Designing a minibinder for an adenosylcobinamide kinase

How does a small helical protein grip a surface where charged side chains, exposed loop backbone and nonpolar patches lie side by side? Every polar group it buries gives up water and needs a new partner, while nonpolar groups need a close fit. This is the problem posed by our target, the bifunctional adenosylcobinamide kinase/adenosylcobinamide-phosphate guanylyltransferase from Oscillospiraceae. All structures here are predicted, and every verdict on binding is computed from them rather than measured.

Target sequence: MTLITGPAFQGKLEYSKKHWPESIEKYFDGEDCDYALAKGADVINNYHHLIRRLLDHSIDPVTYTDELIRINPCCVVIMNDIGSGVIPIEKKDRVWREAVGRCGCLIAEHADRVIRVMCGIPTALKGELP

Starting binder, 93 residues: GPREVLIKALDAVEEYAKAAGLPEEEIRRLKERLESVVVDMPEAHKAFHDIKVRIVRRAREKGLDFKDAKKKFWEVKLEIIGANSEAYREANQ

Backbone model:
Amino acid sequence: MTLITGPAFQGKLEYSKKHWPESIEKYFDGEDCDYALAKGADVINNYHHLIRRLLDHSIDPVTYTDELIRINPCCVVIMNDIGSGVIPIEKKDRVWREAVGRCGCLIAEHADRVIRVMCGIPTALKGELP
Amino acid sequence: GPREVLIKALDAVEEYAKAAGLPEEEIRRLKERLESVVVDMPEAHKAFHDIKVRIVRRAREKGLDFKDAKKKFWEVKLEIIGANSEAYREANQ
Repeated sequence: MTLITGPAFQGKLEYSKKHWPESIEKYFDGEDCDYALAKGADVINNYHHLIRRLLDHSIDPVTYTDELIRINPCCVVIMNDIGSGVIPIEKKDRVWREAVGRCGCLIAEHADRVIRVMCGIPTALKGELP
Repeated sequence: GPREVLIKALDAVEEYAKAAGLPEEEIRRLKERLESVVVDMPEAHKAFHDIKVRIVRRAREKGLDFKDAKKKFWEVKLEIIGANSEAYREANQ
């Protein structure tokens, strides 16, 4: 499993398309994908938005993420760094921020590779760059 | 079931490894690897993924079209996931 993280608009998706052309057929977007089908994806982009949608539909994101790791261990997960900066005022945004942090840590724990992309520049936080 | 999924995976490996021009001995070794892990479906997923990457990379290196191979391997991947998860299989019926 690979986790690609970093701030919004830093080129994370483009990085994934450049470095895994042989292994990737299906990209799913966390903003609008079907939750059940997404667990079979080669890449899930915007996983932090998927987590928000899971919460909005009363689906536990940690349980969902555990199943993803178990059944699709070669998946590439792309998500923003949400846990830095000002703490949100609204309770649902604090819950979401915490869930993104917990799911990100869970993925990173089981991942072979964790890559942070900043300004299109990758840094390996775990494992090696492709 | 797992047996049926294994047959589909082995057929895909043989078809596209031959098309990519892998040596017959290597094709045999890849199929044997996949057969050795069928009872452990998470390990079968990892083995099938590695075999797919090997085949698609070879086709790409030779300048061959590999779009059909990737699509077929993705379809077989979903069946491996379904054999490893009743919940996933039922949700996608």

The binder meets the target with its third and fourth helices. Each candidate makes one or more swaps in the incumbent, the best design so far, and is compared with it. Swaps always refer to the binder, and the incumbent stays unless a candidate beats it.

1. What is the predicted binding outcome of Asp50Ser? Asp50, in helix 3, has no regular partner on the target. Result: An improvement, and the swap is carried forward. Ser50 has no partner either, and binder Arg60 stops resting against target Glu22, so the contacts do not explain the gain. Removing a negative charge near a site with several acidic residues may help.

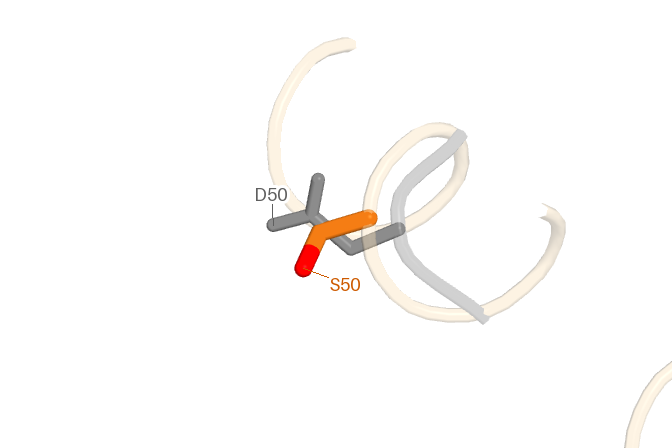
Asp50Ser, with no target residue near enough to draw; in all close-ups the old side chain is gray, the new one orange and target residues blue. The close-ups each come from a single predicted structure, whose polar contacts are dashed; the text follows the consensus of the predictions, so the two can differ.

2. Is predicted binding lost with Tyr88Met? Tyr88, in helix 4, lies against target Ala36, Leu37, Lys39, Gly40 and Ile71. Result: Yes, it declines sharply. The candidate cannot be placed reliably on the target. A flexible methionine probably cannot stand in for the broad, rigid ring across this patch.

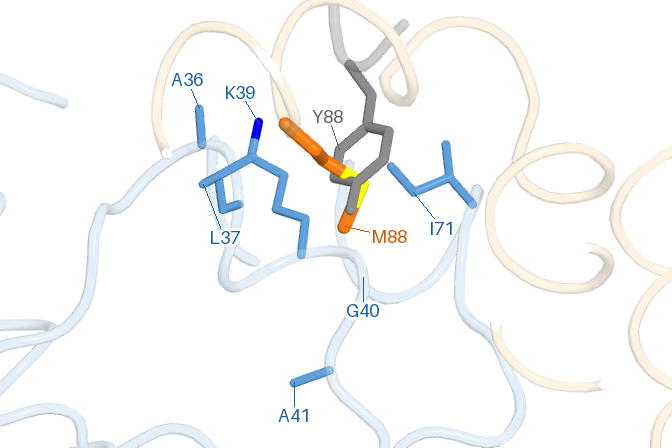
Tyr88Met with target Ala36, Leu37, Lys39, Gly40, Ala41 and Ile71.

3. Does Lys70Met + Ile81Ala reduce the binder's predicted hold? In helix 4, Lys70 hydrogen-bonds to the backbone of target Pro21 and Ile24 and touches Glu25, while Ile81 sits against target Gly40, Ile71 and Asn72. Result: Yes, the hold is greatly reduced, and no dependable bound arrangement emerges. Methionine has no amine to offer backbone carbonyls, and alanine fills much less space than isoleucine. Either change could be responsible.

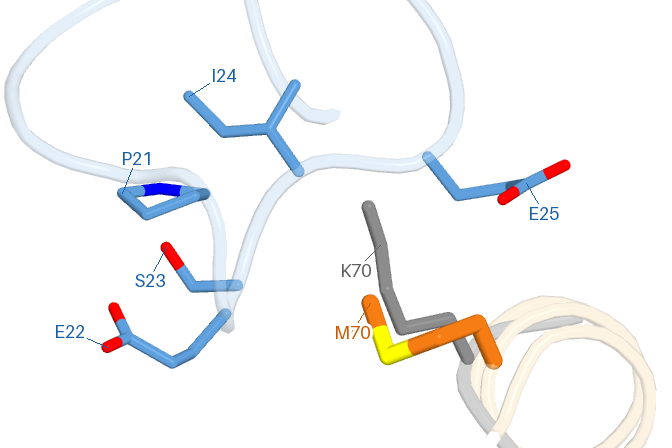
Lys70Met with the target stretch from Pro21 to Glu25.

4. Does His45Ser improve predicted affinity? His45, in helix 3, hydrogen-bonds to target Asn72 and the backbone of Ile71, and leans on Asn72, Pro73 and Cys74. Result: No, affinity drops. Ser45 only grazes target Ile71 and Pro73, and binder Asn84 loses a hydrogen bond to target Arg70. Serine seems too short to reach this loop, and nothing else in this candidate makes up for it.

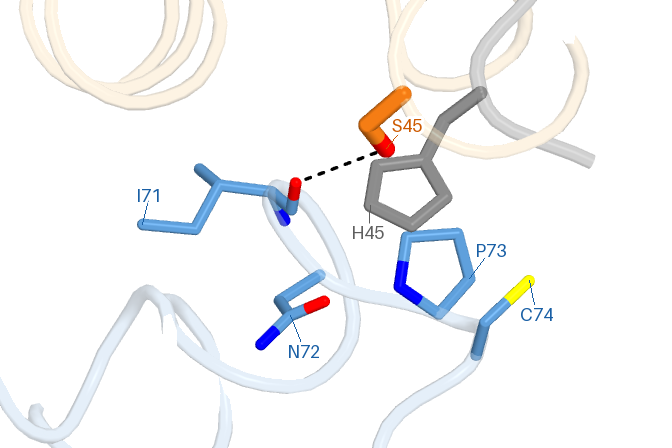
His45Ser with target Ile71, Asn72, Pro73 and Cys74.

5. Is Lys52Ser + Ser85Ala predicted to improve on the incumbent? Lys52, in helix 3, touches target Ser23 and hydrogen-bonds to its backbone. Ser85, in helix 4, hydrogen-bonds to target Glu67 and touches Ile71. Result: No, a large step backward. Ser52 loses touch with the target, and Ala85 keeps only the Ile71 contact. Binder Lys77 also lets go of the backbone of target Gly40 and Ala41. Both swaps remove a polar link, and this candidate cannot separate their costs.

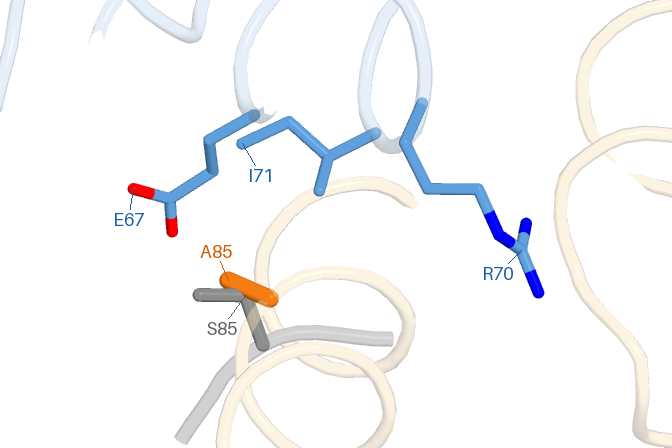
Ser85Ala with target Glu67, Arg70 and Ile71.

6. What is the predicted outcome of Ile81Leu + Tyr88Leu? Both old residues touch target Gly40 and Ile71, with Ile81 extending to Asn72 and Tyr88 to Ala36, Leu37 and Lys39. Result: A large reduction. Leu81 retains only target Ile71, and Leu88 just brushes Arg70 and Ile71. New salt bridges from binder Lys52 to target Glu25 and Asp42 do not compensate. Shape apparently matters as well as nonpolar character, though the blame cannot be divided.

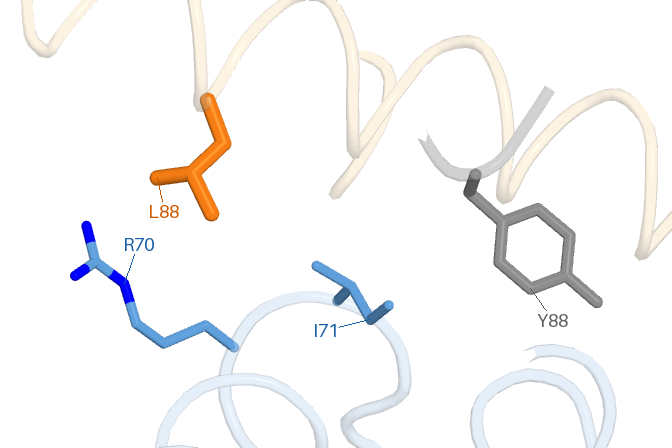
Tyr88Leu with target Arg70 and Ile71.

7. Is predicted binding lost with Lys70Arg + Ile81Met? Lys70 binds the backbone of target Pro21 and Ile24, and Ile81 fits against target Gly40, Ile71 and Asn72. Result: Yes, it declines steeply. The binder settles differently, with Arg70 bonding to the backbone of target Glu22 and Met81 touching target Lys39 and Ile71. Binder Lys52 leaves target Ser23. These swaps preserve charge and nonpolar character, so altered geometry at one or both positions is the likely cause.

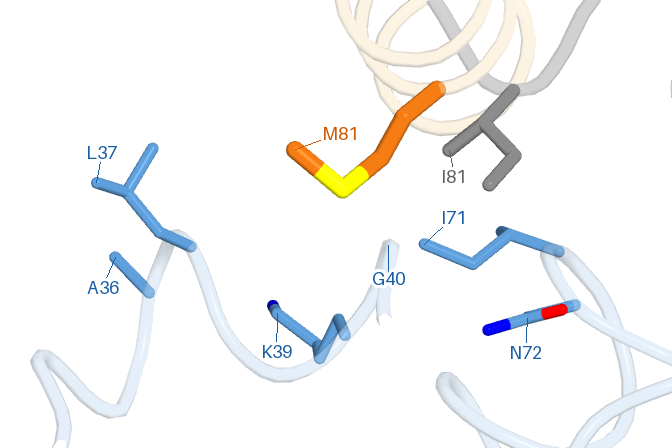
Ile81Met with target Ala36, Leu37, Lys39, Gly40, Ile71 and Asn72.

8. Does Lys52Ser alone weaken the predicted hold? Lys52 reaches target Ser23 and hydrogen-bonds to its backbone. Result: Yes, the hold is much weaker. Ser52 finds no partner, the salt bridge from binder Arg57 to target Glu22 goes, and binder Lys70 releases the backbone of target Pro21. The long lysine probably secures this edge of the interface. Its loss could by itself account for candidate 5, leaving the effect of Ser85Ala unknown.

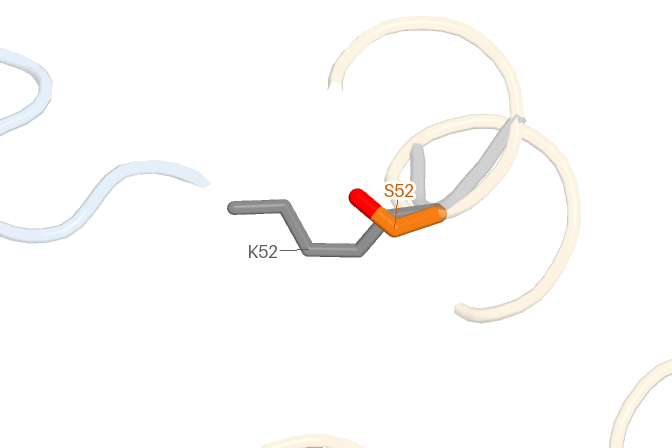
Lys52Ser, with no target residue near enough to draw.

9. Does Val39Gly + Asn84Leu improve predicted affinity? Binder Val39 lies in a loop with no lasting target contact. Asn84, in helix 4, hydrogen-bonds to target Arg70 through both backbone and side chain. Result: Yes, affinity improves, and both swaps join the incumbent. Gly39 makes no contact, while Leu84 rests on target Ile71. The binder repositions: His49 hydrogen-bonds to target Glu25, and Lys52 trades its bond to target Ser23 for the Ile24 backbone and a salt bridge with Glu25. Leucine is a natural neighbour for isoleucine, but a more flexible loop could also contribute.

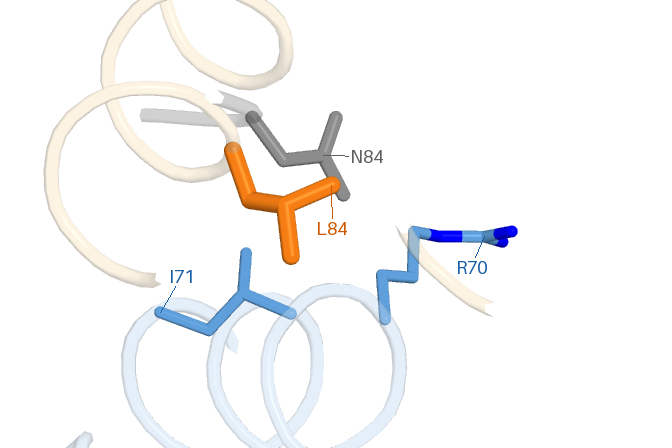
Asn84Leu with target Arg70 and Ile71.

10. Is Lys46Glu + Lys77Ile predicted to beat the incumbent? Lys46, in helix 3, lies along target Pro73 and Cys74. Lys77, in helix 4, touches target Gly40, hydrogen-bonds to its backbone and forms a salt bridge with Asp42. Result: No, it falls far behind, without a trustworthy model of the complex. Isoleucine can supply neither polar link, and glutamate brings negative charge toward a site with acidic residues of its own. Either may hurt.

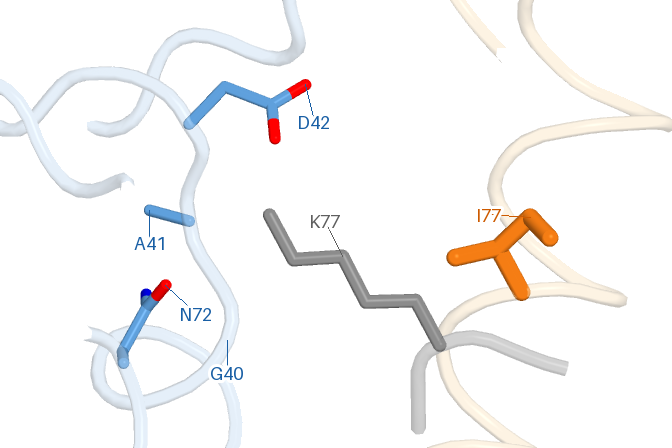
Lys77Ile with target Gly40, Ala41, Asp42 and Asn72.

11. What is the predicted outcome of Lys46Met + Leu84Gln? Lys46 contacts target Pro73 and Cys74, and Leu84 contacts target Ile71. Result: A large reduction. Met46 and Gln84 keep those neighbours, and the Gln84 backbone bonds to target Arg70. However, the binder moves, and its His49 and Lys52 lose their links to target Glu25. The lost charge at 46 or the added polarity at 84 may disfavor the incumbent's seating.

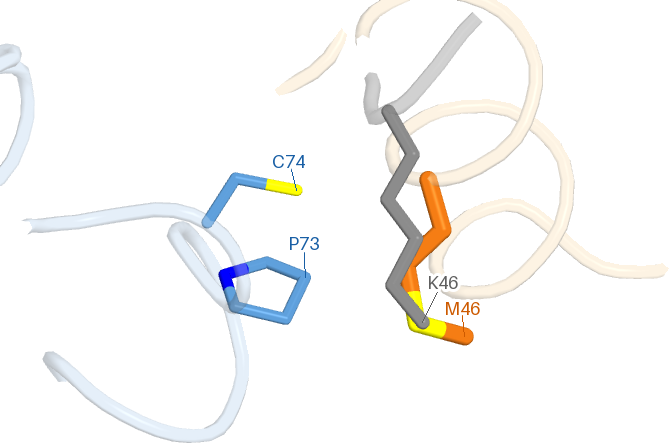
Lys46Met with target Pro73 and Cys74.

12. Is predicted binding lost with Ser85Gly? The Ser85 hydroxyl hydrogen-bonds to target Glu67. Result: Yes, binding declines. Gly85 makes only faint contact with target Glu67 and Ile71, and a new salt bridge from binder Arg89 to Glu67 does not restore the standing of the design. The missing hydroxyl is a plausible cause, as is glycine's tendency to loosen a helix.

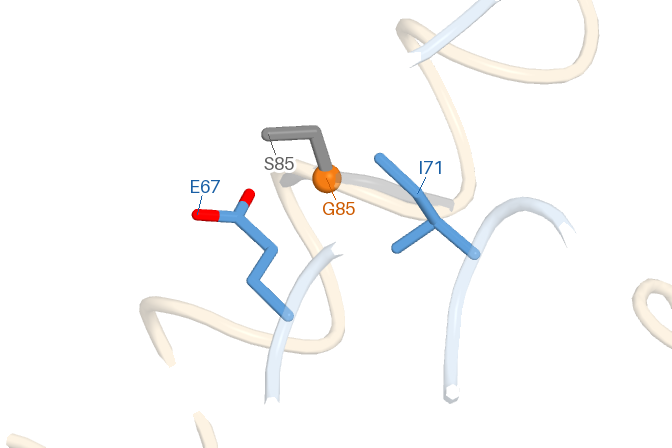
Ser85Gly with target Glu67 and Ile71.

13. Does His45Ser + Trp74Tyr reduce the predicted hold? His45 now bonds to the backbone of target Ile71 and touches Asn72. Trp74, in helix 4, covers target Lys26, Phe28 and Gly40. Result: Yes, the hold is reduced. Ser45 touches only target Pro73. Tyr74 keeps target Lys26 and Gly40 and bonds to the Gly40 backbone, but misses Phe28. Binder His49 and Lys52 also release target Glu25. Since His45Ser alone was unfavorable earlier, the smaller ring cannot be singled out.

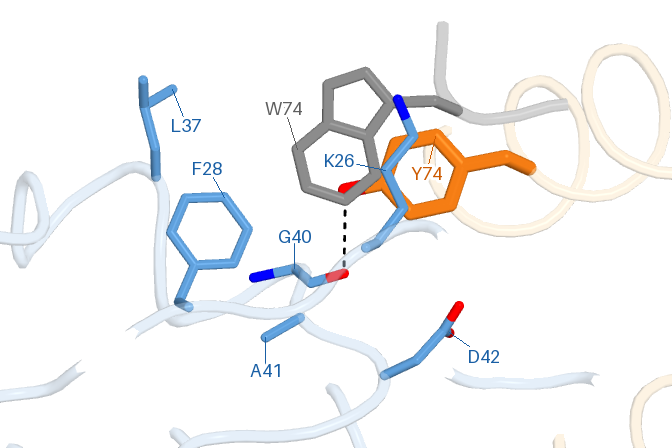
Trp74Tyr with target Lys26, Phe28, Leu37, Gly40, Ala41 and Asp42.

14. Does His45Ile + Trp74Tyr improve predicted affinity? Again, His45 meets target Ile71 and Asn72, and Trp74 spans target Lys26, Phe28 and Gly40. Result: No, affinity drops sharply. Ile45 touches target Pro73, Tyr74 keeps only target Lys26, and binder His49 loses target Glu25. This candidate differs from the previous one only at 45, suggesting that a branched nonpolar side chain suits that spot less than serine does, at least alongside Tyr74.

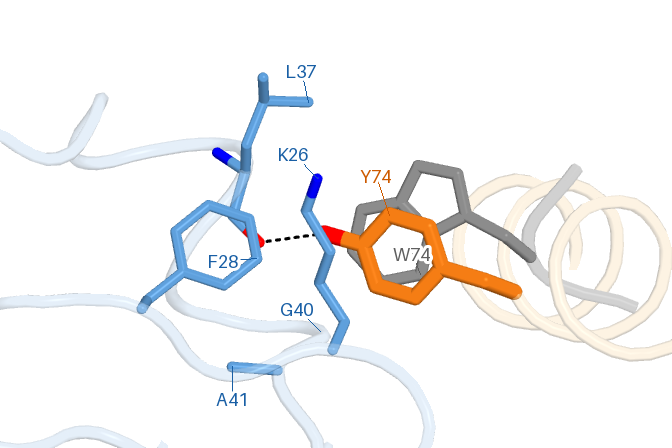
Trp74Tyr with target Lys26, Phe28, Leu37, Gly40 and Ala41.

15. Is Glu43Gln predicted to improve on the incumbent? Glu43, in helix 3, does not consistently meet the target. Result: No, the two are roughly equal, and the swap is not kept. Gln43 makes no contact either. Removing a negative charge is evidently not a general recipe, so any such benefit in candidate 1 would depend on location.

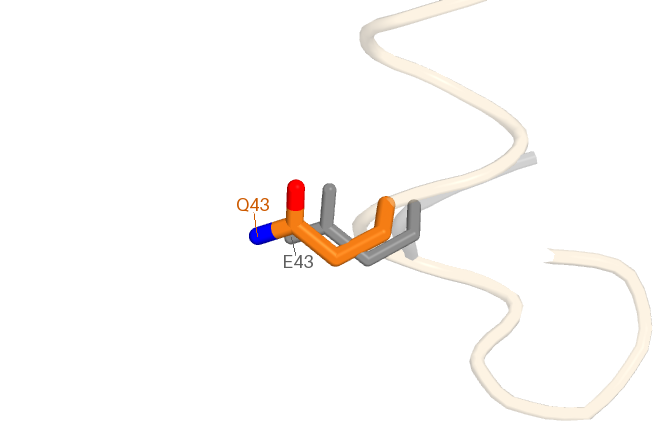
Glu43Gln, with no target residue near enough to draw.

16. What is the predicted outcome of Trp74Met? The tryptophan ring lies over target Lys26, Phe28 and Gly40. Result: A large reduction, with the binder's placement left uncertain. This single swap isolates the position. Methionine probably lacks the flat area to bridge these residues, which fits tyrosine's failure to reach target Phe28 as well.

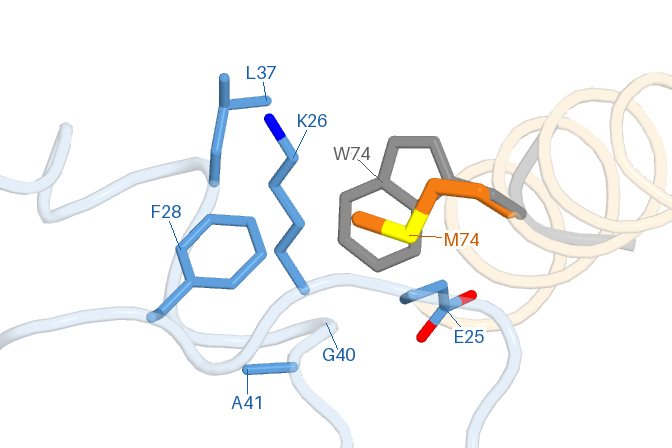
Trp74Met with target Glu25, Lys26, Phe28, Leu37, Gly40 and Ala41.

17. Is predicted binding lost with Lys46Tyr + Lys77Trp? Lys46 rests on target Pro73 and Cys74, while Lys77 engages the target's Gly40 backbone and Asp42 carboxylate. Result: Yes, it declines heavily, and no convincing complex is found. The rings may crowd spaces that suit slender side chains, and tryptophan cannot form the salt bridge. As in candidate 10, both lysines go together, so neither is tested alone.

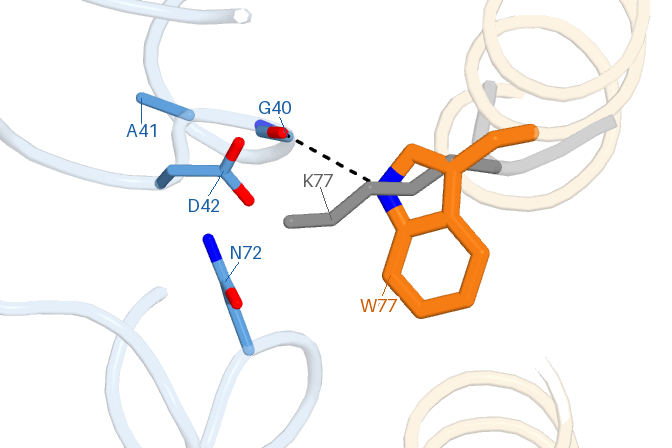
Lys77Trp with target Gly40, Ala41, Asp42 and Asn72.

18. Does Leu84Lys + Ser85Asn loosen the predicted hold? Leu84 lies against target Ile71, and Ser85 bonds to target Glu67. Result: Yes, severely, and the binder has no well-defined position on the target. Lysine would put a charge beside nonpolar target Ile71 and near positive Arg70, while asparagine may be too large for serine's place. Both explanations remain open.

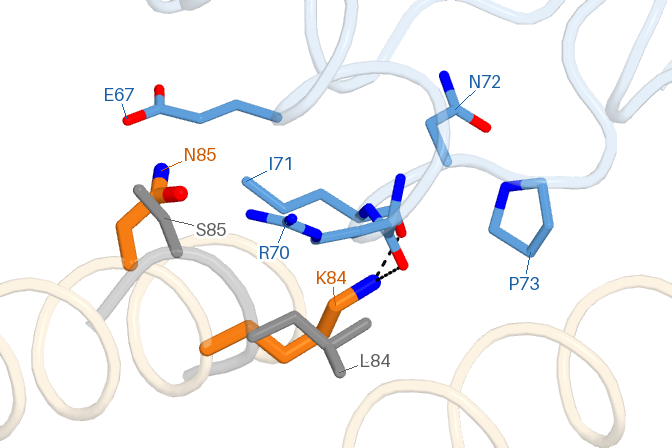
Leu84Lys + Ser85Asn with target Glu67, Arg70, Ile71, Asn72 and Pro73.

19. Does Pro42Arg + His45Ser improve predicted affinity? Pro42, in helix 3, only skims target Arg70 and Pro73. His45 bonds to the backbone of target Ile71 and touches Asn72. Result: Yes, affinity improves, and both swaps are kept. Binder Arg42 hydrogen-bonds to the backbone of target Ile69 and Arg70 and lies against Pro73, which Ser45 hardly meets. Binder Lys77 gains bonds to target Asn72 and the Ala41 backbone. Arginine plausibly takes over the histidine's backbone-binding role, which would explain why serine is tolerated here but was costly before. Pro42Arg is never tried alone, so the gain belongs to the pair.

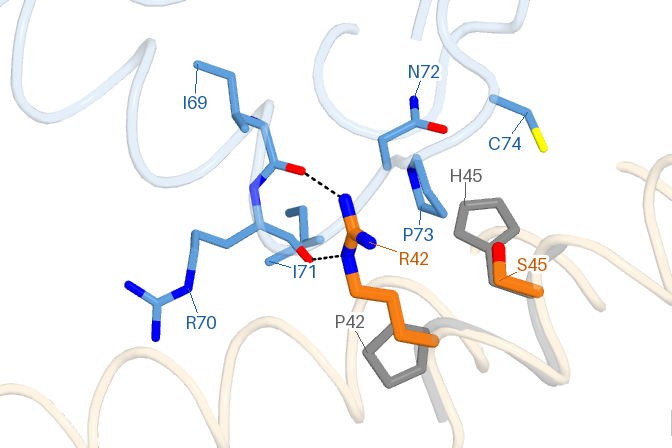
Pro42Arg + His45Ser with the target stretch from Ile69 to Cys74.

Candidate 19 is the best design overall. It carries Val39Gly + Pro42Arg + His45Ser + Asp50Ser + Asn84Leu, has a confidently modelled interface, and is predicted to bind far better than the start.

Final binder: GPREVLIKALDAVEEYAKAAGLPEEEIRRLKERLESVVGDMREASKAFHSIKVRIVRRAREKGLDFKDAKKKFWEVKLEIIGALSEAYREANQ

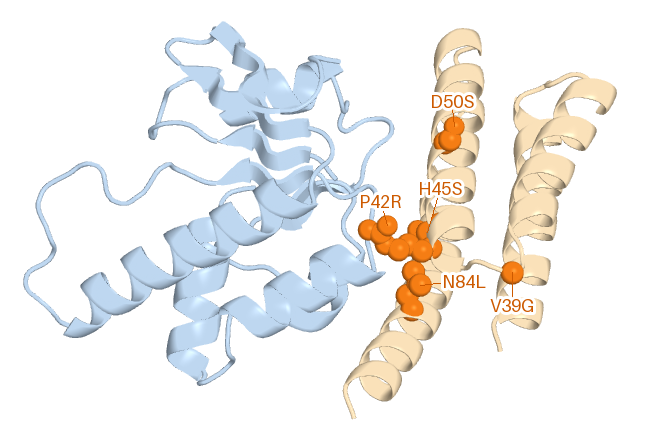
The final complex, with the target pale blue, the binder pale orange and side chains that differ from the start as orange spheres.

What does this target want from a binder? The predictions favor long, positive side chains that reach its backbone carbonyls and acidic groups. Binder Lys52, which ends up paired with target Glu25 and Asp42, has the most direct support. Binder Lys70, at the backbone of target Glu22 and Ser23, and Lys77, at target Gly40, Ala41, Asp42 and Asn72, fit the same pattern, though both are changed only in pairs. So is binder Lys46, beside target Pro73 and Cys74. The backbone around target Ile69 to Ile71 appears to need a hydrogen-bond donor, either binder His45 or, in the best design, Arg42 with Ser45.

Along helix 4, the predictions favor large aromatics: Trp74 over target Lys26, Phe28 and Gly40, and Tyr88, which finally lies against target Asp66, Glu67 and Arg70. Between them, binder Ile81 and Leu84 cover target Ile71, again on evidence from paired swaps, and the small Ser85 offers its hydroxyl to target Glu67. Away from direct contact, serine is preferred to aspartate at binder position 50.

The changes to avoid, on these predictions, are shortening Lys52, putting methionine in place of either aromatic, placing glycine at 85, and removing His45 without another donor nearby. Replacing the other interface lysines, reshaping Ile81 or making position 84 polar also looks risky, with less certainty about which swap does the harm.